# Mutational analysis of a nanobody designed against an SCP2 domain-containing protein

The target was an SCP2 domain-containing protein from Alphaproteobacteria.

Target sequence: MADLASLVEAIRDRAEALSELGYKVRFDLSDTGEAILLDATGGSVEVGEGTGEADAVLKLSTDTLDKLISGRIGPMMAFSTGRLKVEGSQGVALKLAGLLDKD

Starting nanobody, numbered sequentially along the chain: EVQLVESGGGLVQAGGSLRLFCAASGFTVSDYAMSWLRQAPGKRREWVALIAPGGQTLYADSVKDRFTISRDNAKNTVSLQMNSLKPEDTAIYFCARLTPGEGRGGRSEIDYWGQGTQVTVSS

The two are predicted to dock like this:
């Protein structure tokens, strides 16, 4: 409950980095059944709870999403260990991963 | 000592094919997530393909259906088959091993990579 609101705000805090994404991504939270919709299609980033259509769907736990946003796990490691499942465009997921990864 | 050595790069005309190889030593490739990245002139490095220990693969949209990542456990190598090459595929290609496990504090996702092999696609 509080974790969903915190996750949405954490994604919003990354809006500048994510503004270059250019796609819509949905995070399906496997442990709660909730979803977050990130819409970066308009040159700005809109983030909110929602289950709308997306170019890619990332299925993961709230703990994994928190770790991704904070840089504690890389998205490719999350995928390779089964903590992250990708439906739809894998390339959008890779682009998102590159924008979230701190260089 | 862990080493990754890429080979198979070269000059090829648009529409052609190349197969890149990554010879690994010091570890067993099937125990790790392995990947290819590339860096074109004036651009940042980008992920191209990944193969997980369980065999699951990911590809960048720009190479999907044209490139295939695979591994040969008997030879301890990872390869990248590149078909229908385009001038925009021109880059240095790097083989990389992903850092195992979860870290705190933003550890690099890649713990080892090679020196790269140049791929040049002429129009």
């Amino acid at each position: 409950m509080a974790d969903l609101a915190s996750l949405v705000e954490a994604i919003r805090d990354r809006a500048e980095a994510l503004s270059e994404l250019g796609y819509k991504v949905r995070f399906d939270l496997s442990d709660t059944g909730e979803a977050i919709l990130l819409d970066a299609t308009g040159g700005s980033v809109e983030v909110g709870e929602g289950t709308g259509e997306a170019d890619a769907v990332l299925k993961l736990s709230t703990d994994t999403l928190d770790k991704l946003i904070s840089g504690r796990i890389g998205p490719m490691m999350a995928f390779s260990t089964g903590r992250l499942k990708v439906e739809g465009s894998q390339g959008v997921a890779l682009k998102l991963a590159g924008l979230l990864d701190k260089d | 000592e862990v080493q990754l050595v890429e080979s198979g790069g070269g000059l090829v005309q648009a529409g052609g094919s190349l197969r890149l190889f990554c010879a690994a030593s010091g570890f067993t490739v099937s125990d790790y997530a392995m990947s290819w990245l590339r860096q074109a002139p004036g651009k940042r490095r980008e992920w191209v393909a990944l193969i997980a220990p369980g065999g699951q693969t990911l590809y960048a949209d720009s190479v999907k259906d044209r490139f295939t990542i695979s591994r040969d456990n008997a030879k301890n190598t990872v390869s990248l088959q590149m078909n229908s090459l385009k001038p925009e595929d021109t880059a240095i290609y790097f083989c990389a091993r992903l850092t195992p496990g979860e870290g705190r504090g933003g550890r690099s996702e890649i713990d080892y990579w090679g020196q790269g092999t140049q791929v040049t696609v002429s129009s």

All structures and binding effects described here were predicted by computation, and none was measured experimentally.

## 1. Position 52

Threonine in place of the binder's Ala52 made no appreciable difference to the prediction. In CDR2, alanine had rested against target Ser80, and the larger threonine also reached Phe79. The added contact brought no evident benefit, so the starting design was retained.

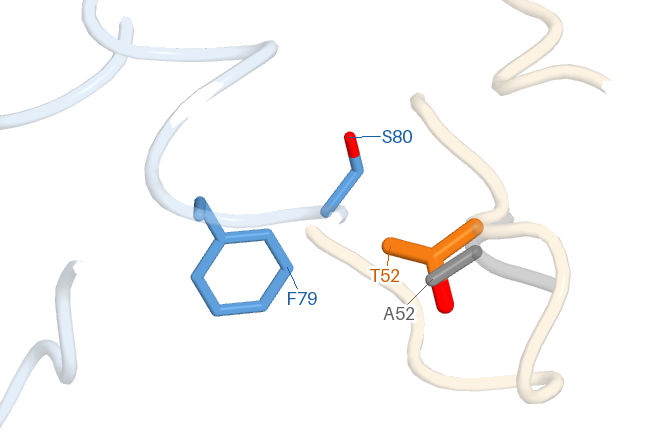
Threonine (orange) in place of Ala52 (gray), with target Phe79 and Ser80 (blue). These views use one predicted model apiece and draw its polar contacts as dashes; only those that persist from model to model count as bonds in the text.

## 2. Position 102

With histidine in place of Glu102 in CDR3, predicted affinity stayed about the same. Glutamate had formed salt bridges with target Lys67 and Arg83. Histidine gave these up, kept the contact with target Ile73 and hydrogen-bonded to the backbone of Arg72. The new interactions may have offset those lost, and the mutation was not kept.

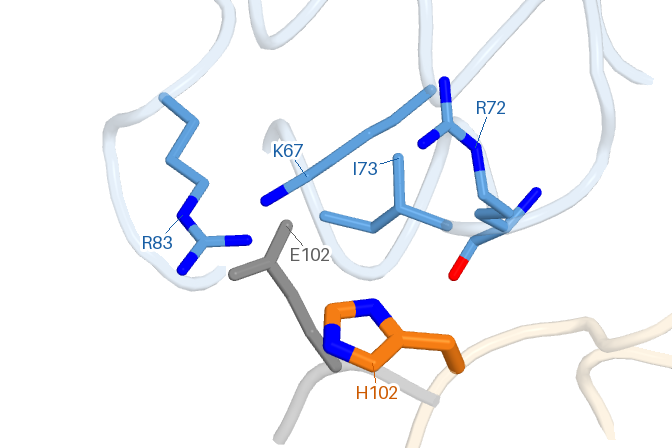
Histidine in place of Glu102, with target Lys67, Arg72, Ile73 and Arg83.

## 3. Positions 58, 59 and 109

A mutant with histidine in place of Leu58 and asparagine in place of both Tyr59 and Glu109 came out behind the starting design in the prediction. In CDR2, Leu58 had lain against target Met76, Phe79, Gln90 and Leu94, while Tyr59 was peripheral. In CDR3, Glu109 had hydrogen-bonded to the backbone of target Met76 and Met77. The mutant could not be placed reliably on the target, so a loss of hydrophobic packing or backbone bonding could only be inferred.

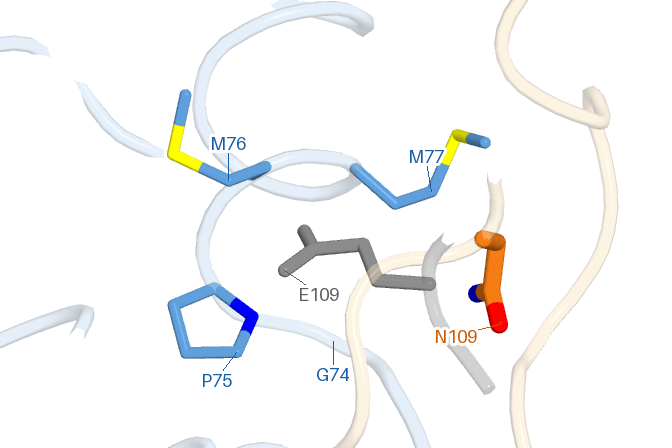
Asparagine in place of Glu109, with target Gly74, Pro75, Met76 and Met77.

## 4. Positions 33, 103 and 109

Together, tyrosine in place of Ala33, histidine in place of Gly103 and aspartate in place of Glu109 were expected to reduce affinity greatly. Ala33, in CDR1, had grazed target Ser80, and Gly103 had brushed target Arg72 and Ile73. Larger residues may have crowded these sites, and aspartate may have been too short to reach the target backbone. No dependable complex emerged to distinguish these explanations.

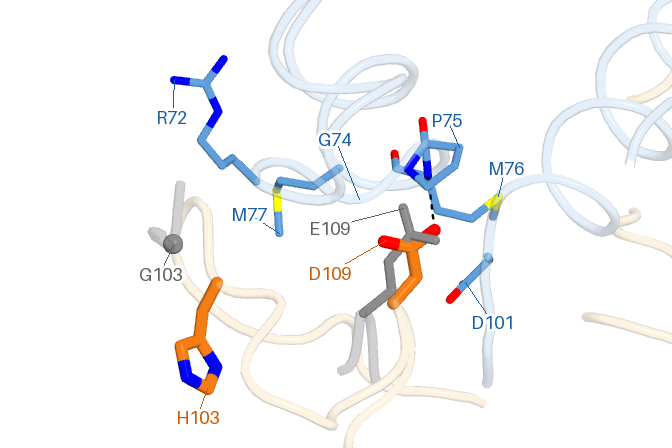
Aspartate in place of Glu109 and histidine in place of Gly103, with target Arg72, Met76, Met77 and Asp101.

## 5. Position 101

Leucine in place of Gly101 came out ahead in the prediction. This CDR3 glycine had only skimmed target Met77, and leucine made no persistent contact with the target, so contacts did not explain the gain. Replacing a flexible glycine may have steadied the loop. The Leu101 mutant became the best design so far and the basis for further mutations.

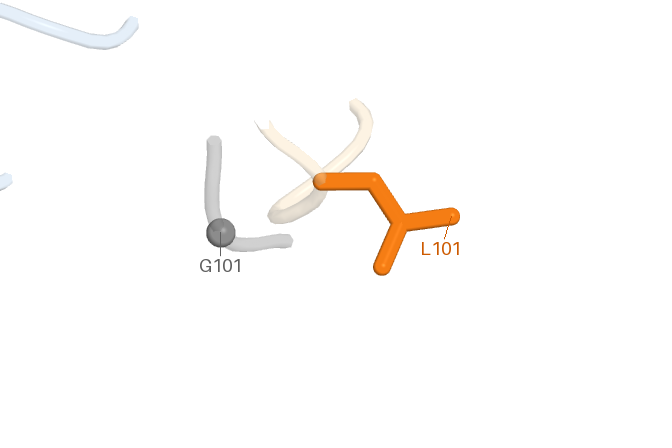
Leucine in place of Gly101, with no target residue near enough to be drawn.

## 6. Position 102

Aspartate in place of Glu102 was predicted to be about level with the best design so far. The shorter acid kept the salt bridge to target Arg83 but lost that to Lys67, suggesting that the latter was dispensable here. Glutamate was retained.

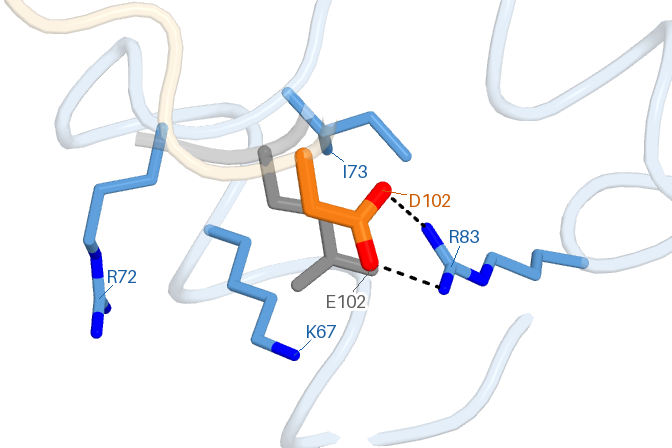
Aspartate in place of Glu102, with target Lys67, Arg72, Ile73 and Arg83.

## 7. Positions 58, 99 and 109

Combining asparagine in place of Leu58 with methionine in place of both Thr99 and Glu109 put the mutant far behind in the prediction. Its binding geometry was uncertain. Asparagine probably suited the largely hydrophobic patch beneath Leu58 poorly, and methionine lacked the carboxylate with which Glu109 could accept hydrogen bonds from the target backbone. Thr99, in CDR3, had made only marginal contact with target Met77.

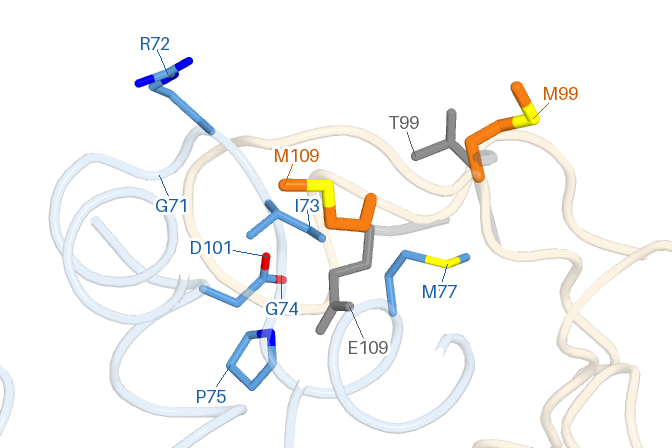
Methionine in place of Glu109 and Thr99, overlaid on the earlier design's pose, with target Gly74, Pro75, Met77 and Asp101.

## 8. Position 52

Threonine in place of Ala52, now alongside Leu101, again left predicted affinity essentially unchanged. Threonine reached target Phe79 as well as Ser80, but the binder's Gln56 lost its own contact with Phe79. One contact seemed to have been traded for another, and alanine stayed.

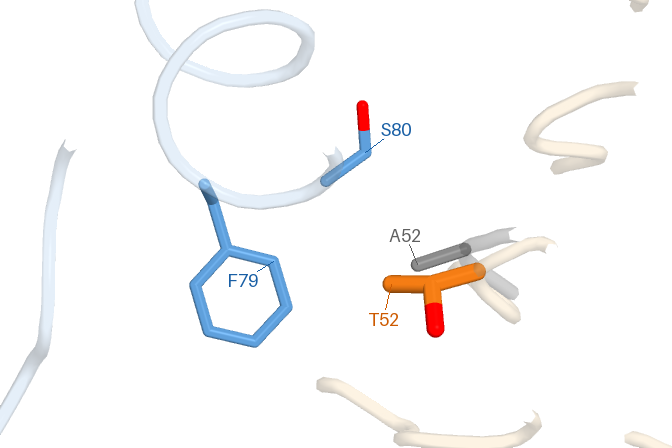
Threonine in place of Ala52, with target Phe79 and Ser80.

## 9. Positions 99, 106 and 110

A CDR3 mutant with serine in place of Thr99, tryptophan in place of Gly106 and leucine in place of Ile110 roughly tied with the best design so far in the prediction. Tryptophan lay against target Asp101, whereas glycine had had no stable partner. Position 99 still only grazed target Met77, and position 110 remained out of steady contact. The mutant was not adopted.

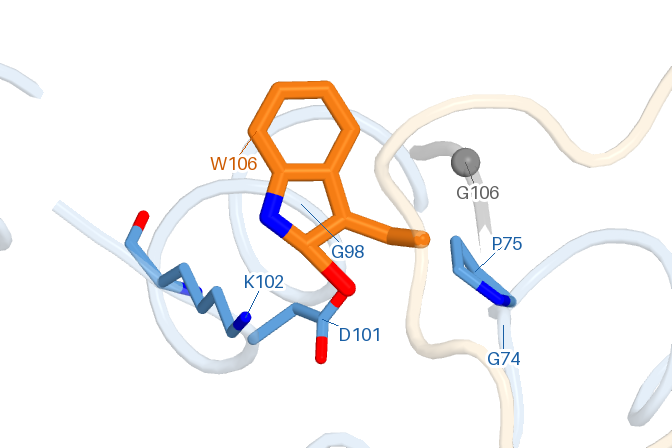
Tryptophan in place of Gly106, with the old binder overlaid on the new pose beside target Gly74, Pro75, Gly98, Asp101 and Lys102.

## 10. Positions 33, 99 and 103

Tyrosine in place of Ala33, glutamate in place of Thr99 and glutamine in place of Gly103 were jointly expected to reduce affinity. Ala33 and Thr99 had sat at the edge of target Ser80 and Met77, respectively, while Gly103 had shared a main-chain hydrogen bond with target Arg72. Added bulk or charge may have disturbed this fit, but the modelled complex was too uncertain to tell.

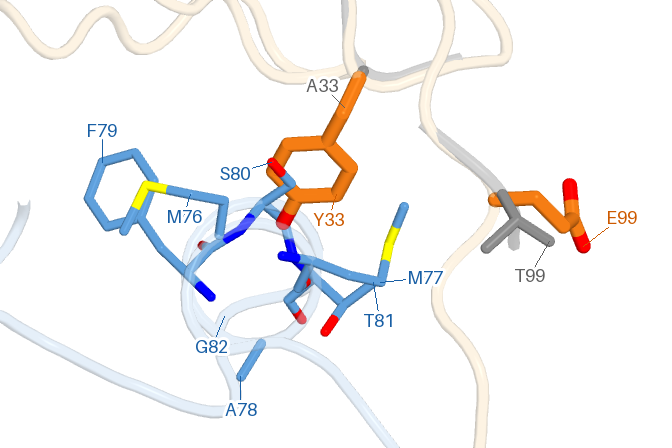
Tyrosine in place of Ala33 and glutamate in place of Thr99, overlaid on the earlier design's pose, with target Met76 through Gly82.

## 11. Positions 56, 103 and 107

With methionine in place of Gln56, phenylalanine in place of Gly103 and asparagine in place of Arg107, the design fell behind in the prediction. The original residues had engaged target Phe79, the Arg72 backbone and Asp103, respectively. No trustworthy arrangement was found for the mutant. Losing glycine's conformational freedom, or a positive charge near target Asp103, could have contributed.

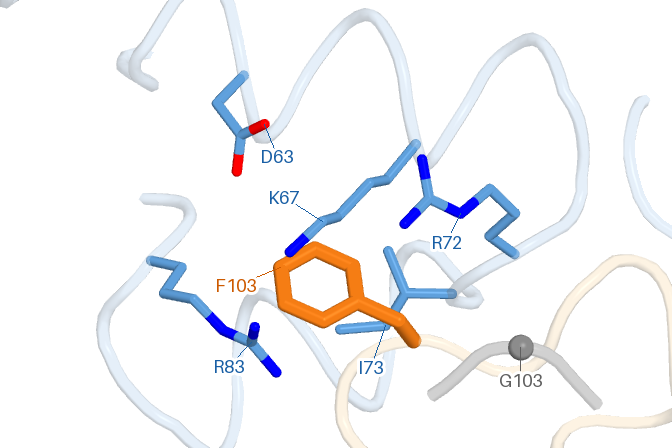
Phenylalanine in place of Gly103, overlaid on the earlier design's pose, with target Asp63, Lys67, Arg72, Ile73 and Arg83.

## 12. Positions 98, 102 and 104

For glutamine in place of Leu98, tyrosine in place of Glu102 and tryptophan in place of Arg104, a large reduction in affinity was predicted. Leu98 had nestled against target Met76 and Met77, Glu102 had paired with target Lys67 and Arg83, and Arg104 had skirted the target's Gly71–Gly74 loop. Polarity beside the methionines and loss of the acid were plausible causes, although the mutant's position on the target was unresolved.

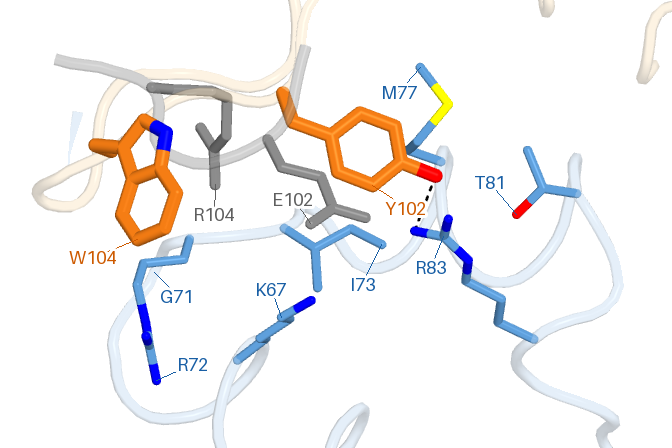
Tyrosine in place of Glu102 and tryptophan in place of Arg104, with target Lys67, Arg72, Ile73 and Arg83.

## 13. Positions 53, 104 and 109

The mutant carrying asparagine in place of Pro53, methionine in place of Arg104 and histidine in place of Glu109 came out far behind in the prediction. Pro53, in CDR2 near target Ser80, and Arg104 had made only glancing contacts. Glu109 had fitted against target Gly74, Pro75 and Met76 while bonding to the backbone. Its removal was again a suspect, but the mutations were not separated and no reliable complex was obtained.

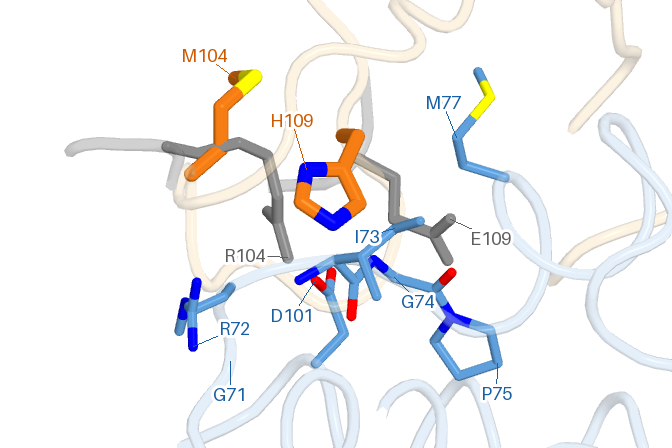
Histidine in place of Glu109 and methionine in place of Arg104, overlaid on the earlier design's pose, with target Gly71 through Pro75, Met77 and Asp101.

## 14. Positions 33, 99 and 102

Threonine in place of Ala33, serine in place of Thr99 and aspartate in place of Glu102 lowered the expected affinity. Thr33 gained a hydrogen bond to target Ser80, Ser99 stayed marginal, and Asp102 paired with target Arg83 but not Lys67. Because the latter two mutations had been tolerated in earlier mutants, the cost may have come from Thr33 or from the combination. A new hydrogen bond did not ensure a better prediction.

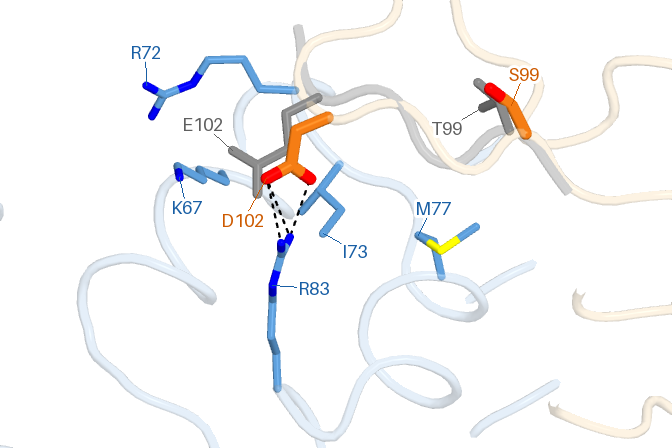
Aspartate in place of Glu102 and serine in place of Thr99, with target Lys67, Met77 and Arg83.

## 15. Position 104

Asparagine in place of Arg104 had little effect on predicted affinity. Arginine had loosely bordered target Gly71 through Gly74, and asparagine brushed only Gly71 and Arg72. Neither length nor positive charge appeared important here, and the mutation was not carried forward.

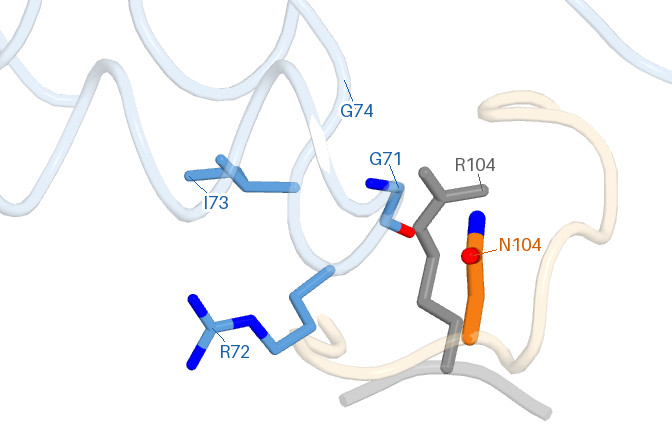
Asparagine in place of Arg104, with target Gly71, Arg72, Ile73 and Gly74.

## 16. Positions 98, 105 and 106

Together, isoleucine in place of Leu98, asparagine in place of Gly105 and tryptophan in place of Gly106 were expected to enhance affinity greatly. Ile98 preserved the packing against target Met76 and Met77, and Asn105, like the glycine before it, had no lasting contact. Trp106 covered target Gly71, Ile73 and Gly74, where glycines leave the backbone accessible to a flat ring.

Elsewhere, the binder's Trp47 reached target Ala97, Asp61 hydrogen-bonded to target Tyr23, and Arg107 made a main-chain hydrogen bond with target Lys102. The backbone bond from Tyr59 to target Gln90 and the packing of Asp61 against target Gly91 were lost. Trp106 had occupied a different site without benefit in mutant 9, so the gain could be assigned only to the combination. This became the best design so far.

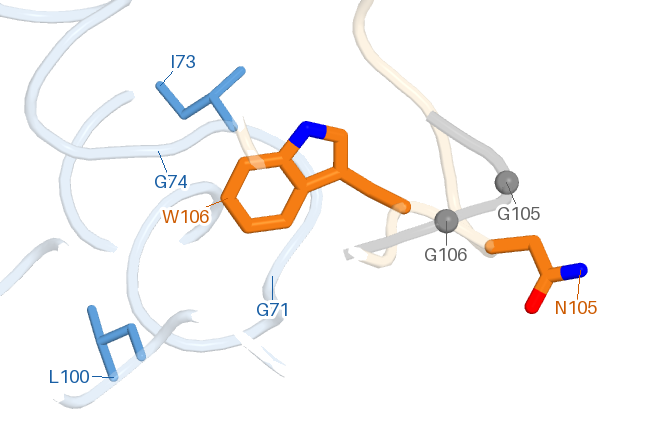
Tryptophan in place of Gly106 and asparagine in place of Gly105, with target Gly71, Ile73, Gly74 and Leu100.

## 17. Position 103

Glutamate in place of Gly103 came out behind the best design so far in the prediction. The main-chain hydrogen bond to target Arg72 disappeared, and glutamate scarcely met that arginine despite their opposite charges. The binder's Arg44 also lost its salt bridge to target Glu20, while Arg107 lost its backbone bond to target Lys102 and its salt bridge to target Asp103. Glycine probably permitted a loop shape that larger residues disfavored.

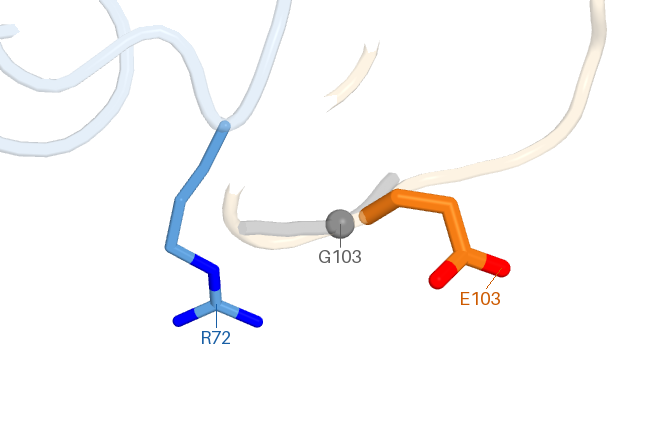
Glutamate in place of Gly103, with target Arg72.

## 18. Positions 52, 102 and 105

With threonine in place of Ala52, leucine in place of Glu102 and glycine in place of Asn105, predicted affinity dropped sharply. Leu102 still touched target Ile73 but lost Met77 and the salt bridges to Lys67 and Arg83. Thr52 again reached target Phe79, and Gly105 grazed target Gly71. Asp61 exchanged its bond to target Tyr23 for contact with Gly91, Leu58 parted from target Met76, and Arg107 lost its salt bridge to target Asp103. Since Thr52 had been neutral earlier, lost polarity at 102 or renewed flexibility at 105 seemed likelier causes, though neither was isolated.

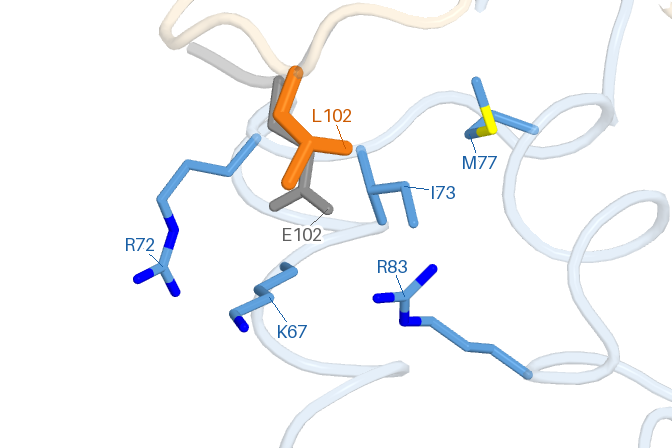
Leucine in place of Glu102, with target Lys67, Ile73, Met77 and Arg83.

## The best design and the preferences of the target

Mutant 16 was the best overall, differing from the start by Ile98, Leu101, Asn105 and Trp106. It came out far ahead of the starting design in the prediction, and its interface was modelled with moderate confidence.

Final sequence: EVQLVESGGGLVQAGGSLRLFCAASGFTVSDYAMSWLRQAPGKRREWVALIAPGGQTLYADSVKDRFTISRDNAKNTVSLQMNSLKPEDTAIYFCARITPLEGRNWRSEIDYWGQGTQVTVSS

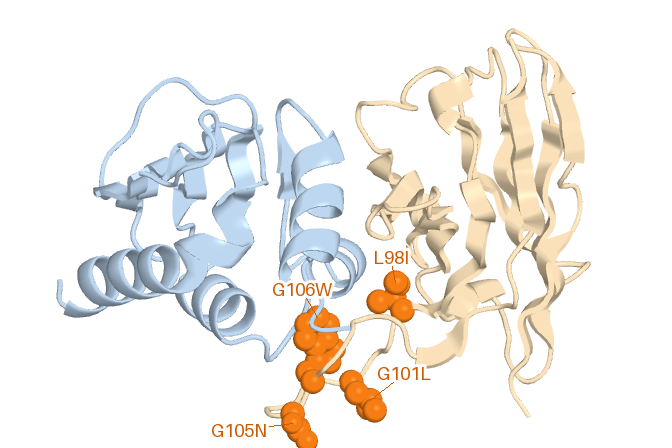
The final complex, with the target in pale blue, the binder in pale orange and the side chains that differ from the start as orange spheres.

The predictions favored a hydrophobic center, with the binder's Trp47, Leu50, Leu58 and Ile98 covering target Met76, Met77, Phe79 and Leu94. Polar contacts surrounded it: Glu109 with the backbone of target Met76 and Met77, Glu102 with target Lys67 and Arg83, and Arg107 and Ser108 with the target's C-terminal residues. In the framework, Arg44 paired with target Glu20, and Asp61 bonded to target Tyr23, Ser89 and Gly91. The predicted gains came from CDR3, through Leu101 alone and through an aromatic Trp106 accompanied by Ile98 and Asn105.

The predictions also favored keeping glycine at 103, where a single mutation was enough to set the design back. Every mutant that replaced Glu109, made position 58 polar or enlarged Ala33 fell behind, so these changes seemed best avoided, although each was tested only in combination. Position 102 tolerated aspartate or histidine, whereas combinations containing leucine or tyrosine there came out far behind. Threonine at 52 and asparagine at 104 offered no predicted advantage.